# Mutating a helical minibinder against a bacterial mRNA-degrading endonuclease

The surface in play belongs to a bacterial mRNA-degrading endonuclease: a patch where helices, strands and loops meet, with hydrophobic side chains lying beside polar ones. A 67-residue minibinder covers it, mainly with its first and third helices.

Target sequence: MVNKNNSKATAKTKKYIPEKGDFIWVEFNPTKGHEQSGYRPAIVITPYENNSVTGLAVVCPITSKVKKYIFEVAFNSTEISGAILVDQLRSIDIKNRKIKFIEKASNKTIADTVGKALALIGS

Starting binder: MSEEQIKKIIELFIKKYPKYEKEFEKLFEKIIKNKSEKTQKILESLLLFYGSGDEEGFIKALKKFLS

A model of the two together, with the target as the first chain:
């Protein structure tokens, strides 16, 4: 089997579990017809073992409109670029939600994001 | 967030920090009694400290919420 994102090729691959540092496409708030809930990119900041046990992942949404605001983490990766909105972190239910892996964030981007998230909630 | 998901979160916390089991039981009761966006944010905060391995931050946040 290939890497963990492709390891499910024989198993119908509906069971992707996000890990810390994954950039993903995710449907926020599956409220049909609600324009604010569309598919959005995000970064996962809780580790695999947390996500797999609870069925939840904490994510930060990503925007292409960089404002250079203190709780933004700007990044430029291969498939996706923009700013991680750390102050908009939220939990998502990952069991039945449509989630699609994009790429792994750099270690620097992960560390910056987690560090700002912990600083925001620990203040 | 379902009550089942909250129970699983509390079980994770008790397993990692068993000496605070009474505090986690109190946390569970408080959250279930008054489920809201605010209590969900508190759980999200605790999950981040739990997942990061920051015990000091975790316990500080827990005690602040319970006070």

At the outset, the binder's helix 1 lies along the target's Val53, Thr54 and Leu56. Helix 3 runs from the target's Leu89, Arg90 and Ser91 across Ile45 and Val58 to Leu118 and Ile121. Each round mutates the running best and is compared with it. All structures and binding effects here are computed, so experiments could tell a different story.

## Round 1: p.Gln5Thr, p.Lys41Gln, p.Glu44His and p.Ser45Pro

Together, these four mutations are predicted to be deleterious. In the starting binder, Gln5 hydrogen-bonds to the target's Asp93, Lys41 to the backbone of Leu89, and Glu44 to Ser91, while Ser45 rests against Ile121. The variant cannot be placed reliably on the target. Lost polar contacts or a proline disrupting helix 3 could be responsible, but the effects cannot be separated.

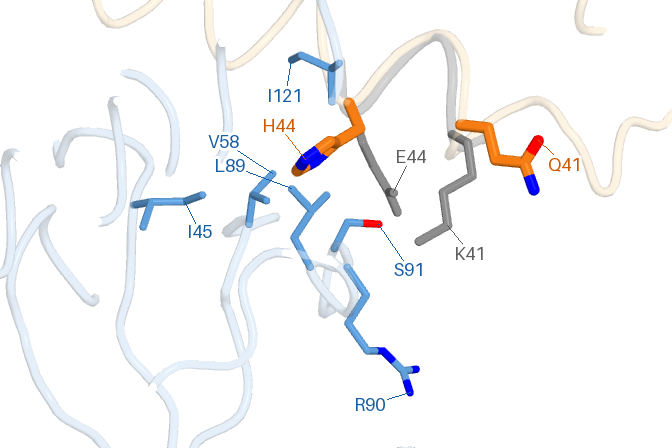
Binder mutations p.Glu44His and p.Lys41Gln overlaid on the earlier pose near Leu89, Arg90 and Ser91, with old side chains gray, new ones orange and target residues blue. Only one of the repeated predictions is pictured each time, with dashes for its possible hydrogen bonds; the text goes by what most predictions agree on, which may be fewer bonds.

## Round 2: p.Ile9Thr

With p.Ile9Thr in helix 1, the design is expected to be a stronger binder. Isoleucine and threonine both lean on the target's Thr54, and elsewhere the binder's Tyr50 gains a contact with the target's Asn50. A smaller, more polar side chain may suit a threonine neighbor, though the contacts do not settle the reason. Thr9 joins the running best.

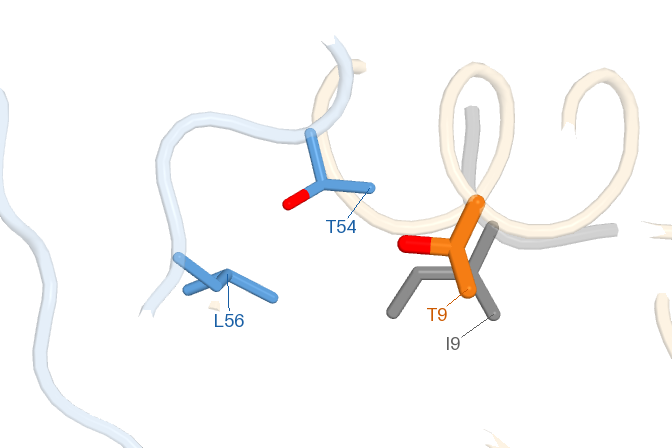
Binder mutation p.Ile9Thr beside the target's Thr54 and Leu56.

## Round 3: p.Glu44Leu

The helix 3 mutation p.Glu44Leu is predicted to be deleterious. The binder's Glu44 lies against the target's Arg90 and Ser91, hydrogen-bonding to both the backbone and side chain of the serine. Leucine's side chain can make no such bonds, which probably explains why the variant has no dependable binding mode.

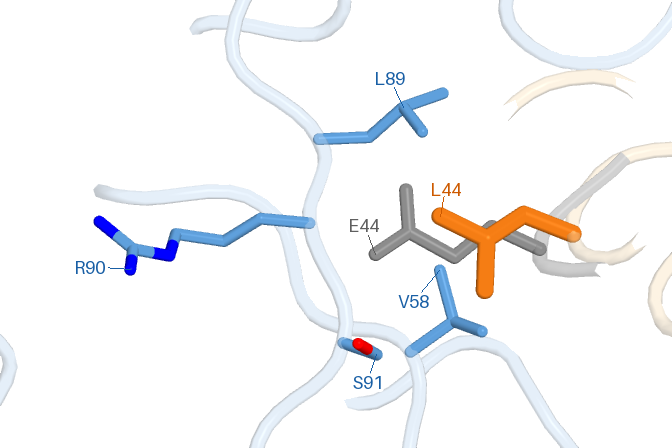
Binder mutation p.Glu44Leu with the target's Val58, Leu89, Arg90 and Ser91.

## Round 4: p.Ser52Tyr

Introducing p.Ser52Tyr in helix 3 is predicted to be beneficial. The binder's serine touches only the target's Leu118. Tyrosine keeps that contact, extends to Lys20, Ile45 and Val114, and hydrogen-bonds to the backbone of Ile45. A ring with a polar tip plausibly helps by covering greasy surface while satisfying a backbone group. Tyr52 is carried forward.

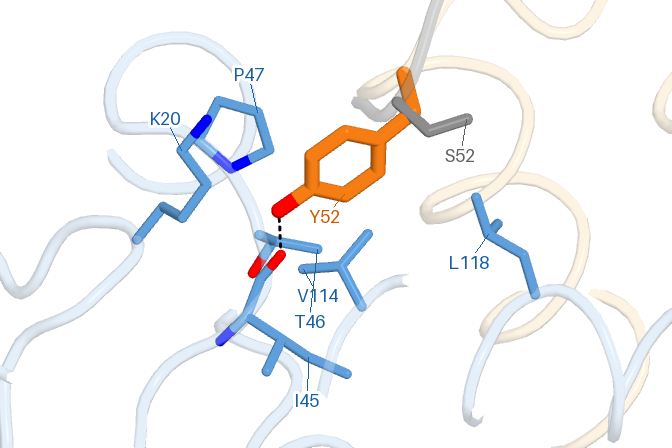
Binder mutation p.Ser52Tyr among the target's Lys20, Ile45, Val114 and Leu118.

## Round 5: p.Leu47Tyr

The p.Leu47Tyr variant is expected to be a much weaker binder. In the running best, this helix 3 leucine hydrogen-bonds through its backbone to the target's Asn50. With tyrosine, no convincing complex emerges. The larger, polar-tipped side chain may be hard to accommodate without disturbing how the helix sits.

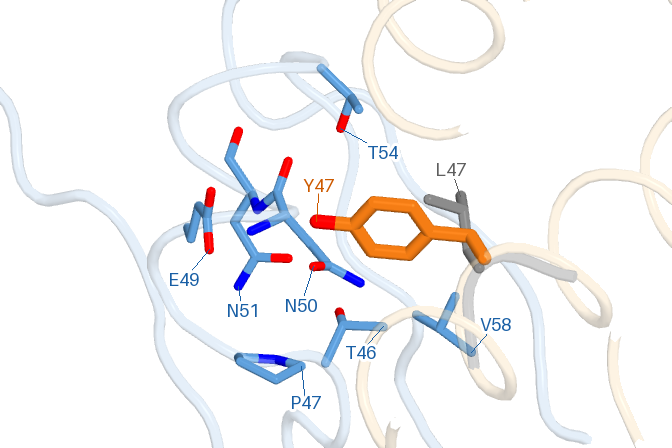
Binder mutation p.Leu47Tyr overlaid on the earlier pose near the target's Asn50, Thr54 and Val58.

## Round 6: p.Ser45Ile

On the same helix, p.Ser45Ile is predicted to be strongly deleterious. The binder's Ser45 sits against the target's Ile121, seemingly a natural partner for another isoleucine, yet the variant's placement becomes uncertain. One reading is that the helix passes too close to leave room for a branched side chain.

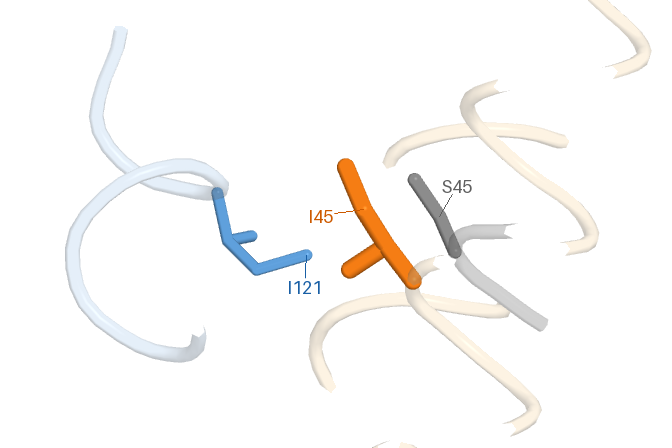
Binder mutation p.Ser45Ile next to the target's Ile121.

## Round 7: p.Gln5Ser, p.Thr9Gln, p.Leu12His and p.Gly51Phe

This combination is expected to give a far weaker binder. In helix 1, Ser5 keeps the target's Leu56 and Asp93 but loses a hydrogen bond that Gln5 has come to make with the Gly55 backbone. Gln9 adds a hydrogen bond to the target's Asn50, while His12 only grazes Asn50 and Val53, where leucine made firm contact. In helix 3, Phe51 presses against the target's Thr46, Pro47 and Asn50.

Elsewhere, the binder's Leu48, Phe49 and Tyr50 lose the target's Val58, Leu118 and Asn50, respectively, and its Lys8 comes near the like-charged Lys95. These costs may outweigh the new contacts, though no single mutation can be blamed.

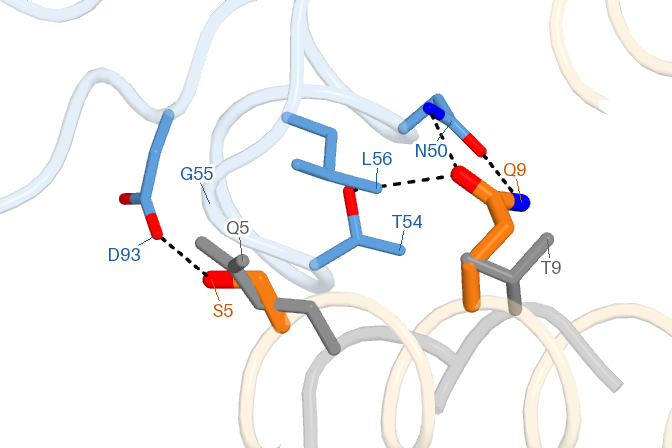
Binder mutations p.Gln5Ser and p.Thr9Gln with the target's Asn50, Thr54, Gly55, Leu56 and Asp93.

## Round 8: p.Gln5Asn, p.Thr9Val, p.Glu44His and p.Leu48Ile

As a set, these mutations are predicted to be highly deleterious. The binder settles in a different pose. Asn5 merely brushes the target's Tyr69, Val9 meets Ile70, and His44 trades Ser91 for hydrogen bonds to Lys116 and the Lys68 backbone. Leu48 had nestled among the target's Ile45, Thr46, Val58, Leu89 and Ile121, whereas Ile48 lies against charged Asp112 and Lys116. Changing a polar and a hydrophobic anchor together may be what unseats the helix.

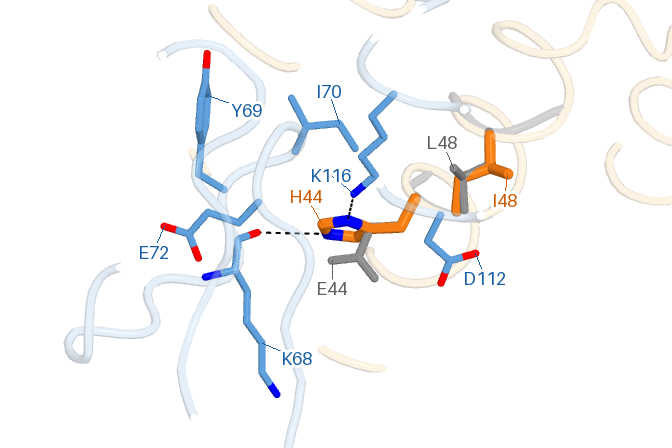
Binder mutations p.Glu44His and p.Leu48Ile near the target's Lys68, Ile70, Asp112 and Lys116, with the old binder overlaid on the variant's pose.

## Round 9: p.Gly51Ala

The addition of a methyl group, p.Gly51Ala, is predicted to be beneficial. The binder's glycine hardly reaches the target's Pro47 and Asn50, while alanine sits snugly on Pro47. Alanine also favors helices more than glycine does, and both effects may help, even though the binder's Phe49 loses touch with the target's Leu118. The running best now includes Ala51.

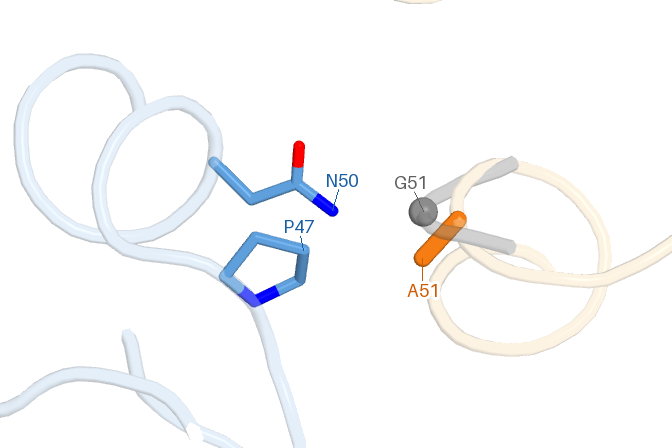
Binder mutation p.Gly51Ala facing the target's Pro47 and Asn50.

## Round 10: p.Leu47Tyr

Repeated alongside Ala51, p.Leu47Tyr is again expected to make a much weaker binder. The binder's leucine here only skims the target's Asn50, Thr54 and Val58, yet tyrosine leaves the complex poorly defined. Light contact evidently does not guarantee that a larger residue is tolerated.

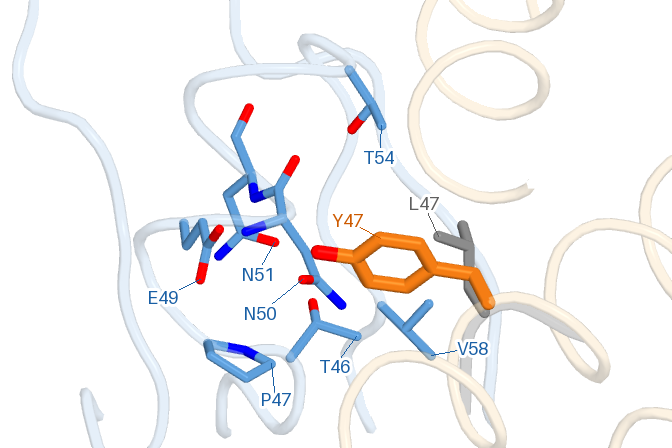
Binder mutation p.Leu47Tyr overlaid on the earlier pose among the target's Thr46, Asn50, Thr54 and Val58.

## Round 11: p.Ser2Thr

Near the binder's N terminus, p.Ser2Thr is predicted to be neutral. Neither serine nor threonine makes a lasting contact with the target from this loop, so a conservative swap presumably has little to act on. The running best keeps Ser2.

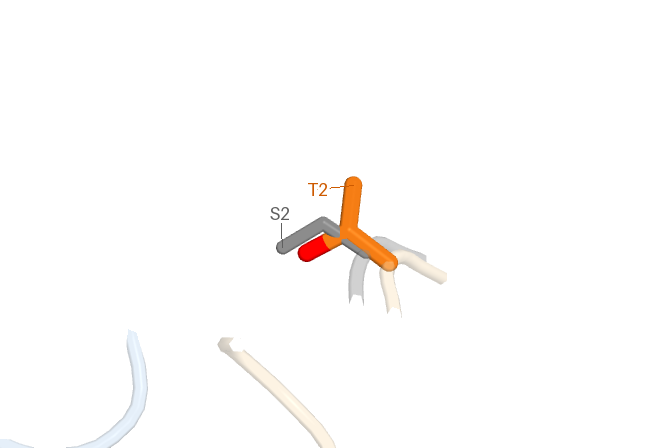
Binder mutation p.Ser2Thr, with no target residue close enough to draw.

## Round 12: p.Glu44Asn, p.Leu47Tyr, p.Leu48Ile and p.Tyr50Lys

These helix 3 mutations are jointly predicted to be strongly deleterious. This time Tyr47 finds a place, against the target's Thr46, Asn50, Thr54 and Val58, with hydrogen bonds to Asn51, Thr54 and nearby backbone. Ile48 keeps leucine's hydrophobic partners, and Lys50 hydrogen-bonds to the target's Asn50, where tyrosine had rested.

However, Asn44 retains only a hydrogen bond to the target's Ser91, giving up its backbone and Arg90. The binder's Gln40 and Lys41 also lose their bonds to Ser91 and Leu89. Tyr47's contacts may come at the expense of this polar network, but the mutations cannot be judged individually.

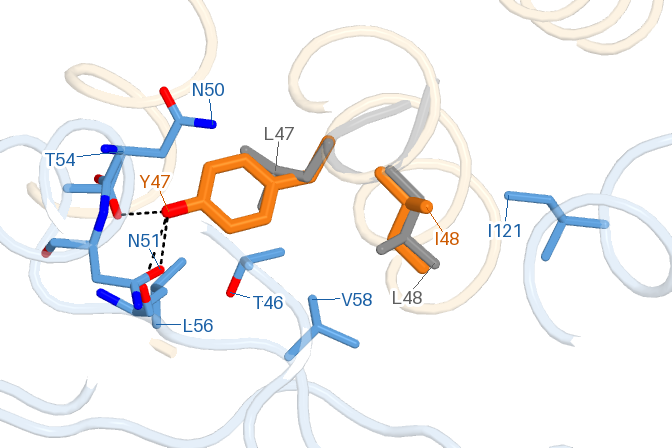
Binder mutations p.Leu48Ile and p.Leu47Tyr with the target's Thr46, Asn50, Asn51, Thr54, Val58 and Ile121.

## Round 13: p.Gln5Asn, p.Lys35Gln, p.Phe49Tyr and p.Tyr52Ser

The design carrying these four mutations is expected to be a stronger binder. Asn5 stays against the target's Leu56 and hydrogen-bonds to the Thr54 backbone, in place of glutamine's bonds to Gly55 and Asp93. Loop position 35 has no regular target partner before or after. Tyr49 lies on the target's Ile121 as phenylalanine did, and Ser52 is back to touching only Leu118.

The binder's Lys8 and Glu44 gain contacts with the target's Thr54 and Leu89, while its Leu12 and Gln40 lose Asn50 and Ser91. These shifts do not clearly explain the gain, and the return to serine may either help or be a cost that the others cover. All four mutations enter the running best.

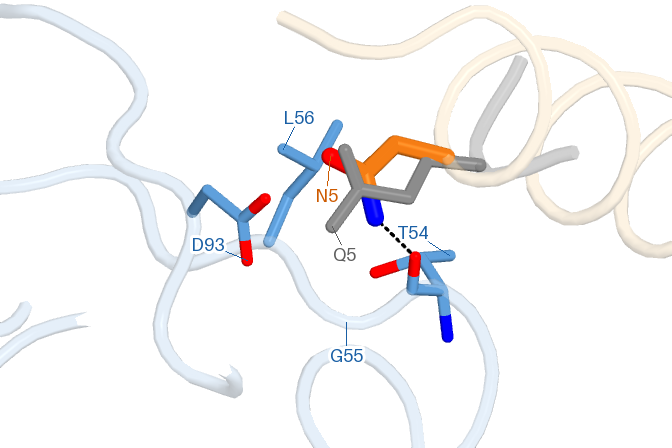
Binder mutation p.Gln5Asn beside the target's Thr54, Gly55, Leu56 and Asp93.

## Round 14: p.Leu47Tyr

In this background too, p.Leu47Tyr is predicted to be highly deleterious. The binder's Leu47 now rests on the target's Val58, a good hydrophobic match, while the tyrosine variant has no trustworthy pose. The recurring result suggests a poor fit between tyrosine and this binding arrangement.

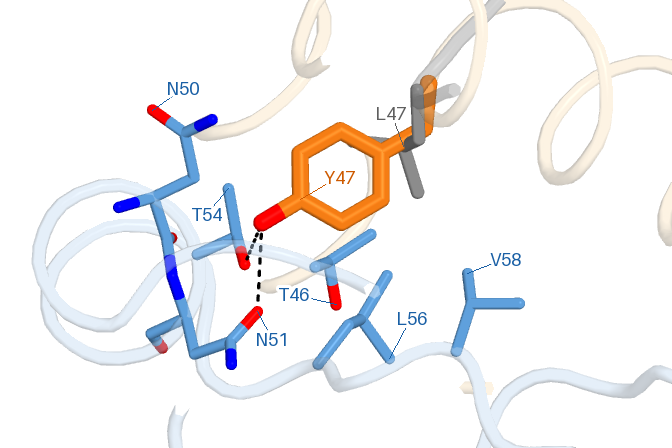
Binder mutation p.Leu47Tyr near the target's Asn50, Thr54, Leu56 and Val58.

## Round 15: p.Lys8Glu, p.Leu12Arg, p.Leu43Phe and p.Glu44Asp

A far weaker binder is expected from this group. Beforehand, Lys8 leans on the target's Thr54, Leu12 lightly touches the region around Val53, and Leu43 grazes Leu56. Afterward, the model cannot dock the binder with any certainty. Asp44 keeps glutamate's charge but may be too short to reach the target's Ser91, although the new charges and bulk elsewhere could matter as much.

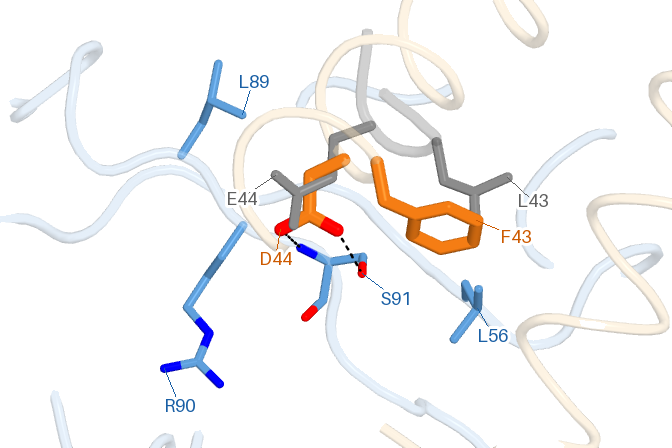
Binder mutations p.Glu44Asp and p.Leu43Phe with the target's Leu56, Leu89, Arg90 and Ser91.

## Round 16: p.Met1Phe, p.Glu37Gln, p.Glu44Lys and p.Leu48Met

Combined, these mutations are predicted to be severely deleterious. In the running best, Met1 touches the target's Leu56, Glu37 has no steady partner, Glu44 bonds to Ser91, and Leu48 occupies the hydrophobic patch. The variant yields no credible pose. Lys44 would put a positive charge beside the target's Arg90, a plausible but unisolated cause.

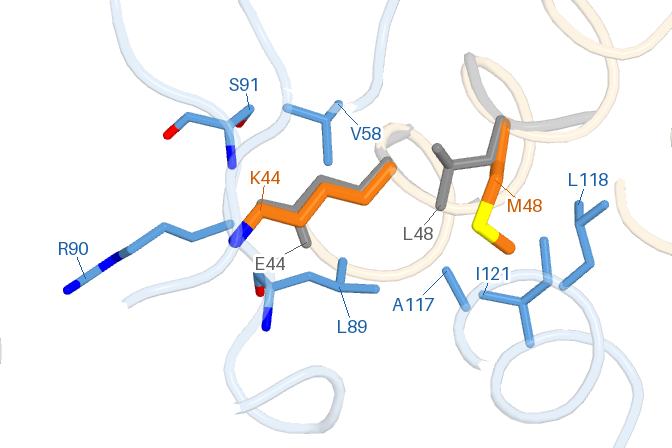
Binder mutations p.Glu44Lys and p.Leu48Met overlaid on the earlier pose near the target's Val58, Leu89, Arg90, Ser91 and Ile121.

## The final design and what the target wants

The overall best is the round 13 design, which differs from the start by p.Gln5Asn, p.Ile9Thr, p.Lys35Gln, p.Phe49Tyr and p.Gly51Ala. It is expected to be a much stronger binder than the starting design, and its interface is modelled with confidence.

Final binder: MSEENIKKTIELFIKKYPKYEKEFEKLFEKIIKNQSEKTQKILESLLLYYASGDEEGFIKALKKFLS

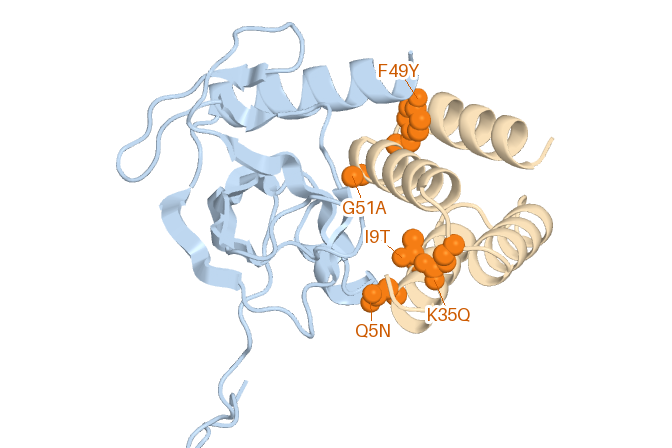
The final complex, with the target pale blue, the binder pale orange and side chains that differ from the start as orange spheres.

The predictions favor an interface carried by helix 3. The binder's Glu44 hydrogen-bonds to the target's Ser91 beside Arg90, supported by Lys41 on the Leu89 backbone. Leu48 sits among the target's Ile45, Val58, Leu89 and Ile121. Every variant that replaces Glu44 or Leu48 fares worse, though only p.Glu44Leu is tested alone.

Around those anchors, the predictions favor serine at binder position 45 and an aromatic ring at 49, both against the target's Ile121, with leucine at 47 against Val58 and alanine at 51 against Pro47. Position 52 accepts serine or tyrosine, with tyrosine ahead in the only direct comparison. On helix 1, modest polar side chains suit the target's Thr54: threonine at 9 and, less certainly, asparagine at 5.

They argue against leucine at binder position 44, isoleucine at 45 and tyrosine at 47, and against adding contacts at the expense of those around the target's Ser91 and Val58.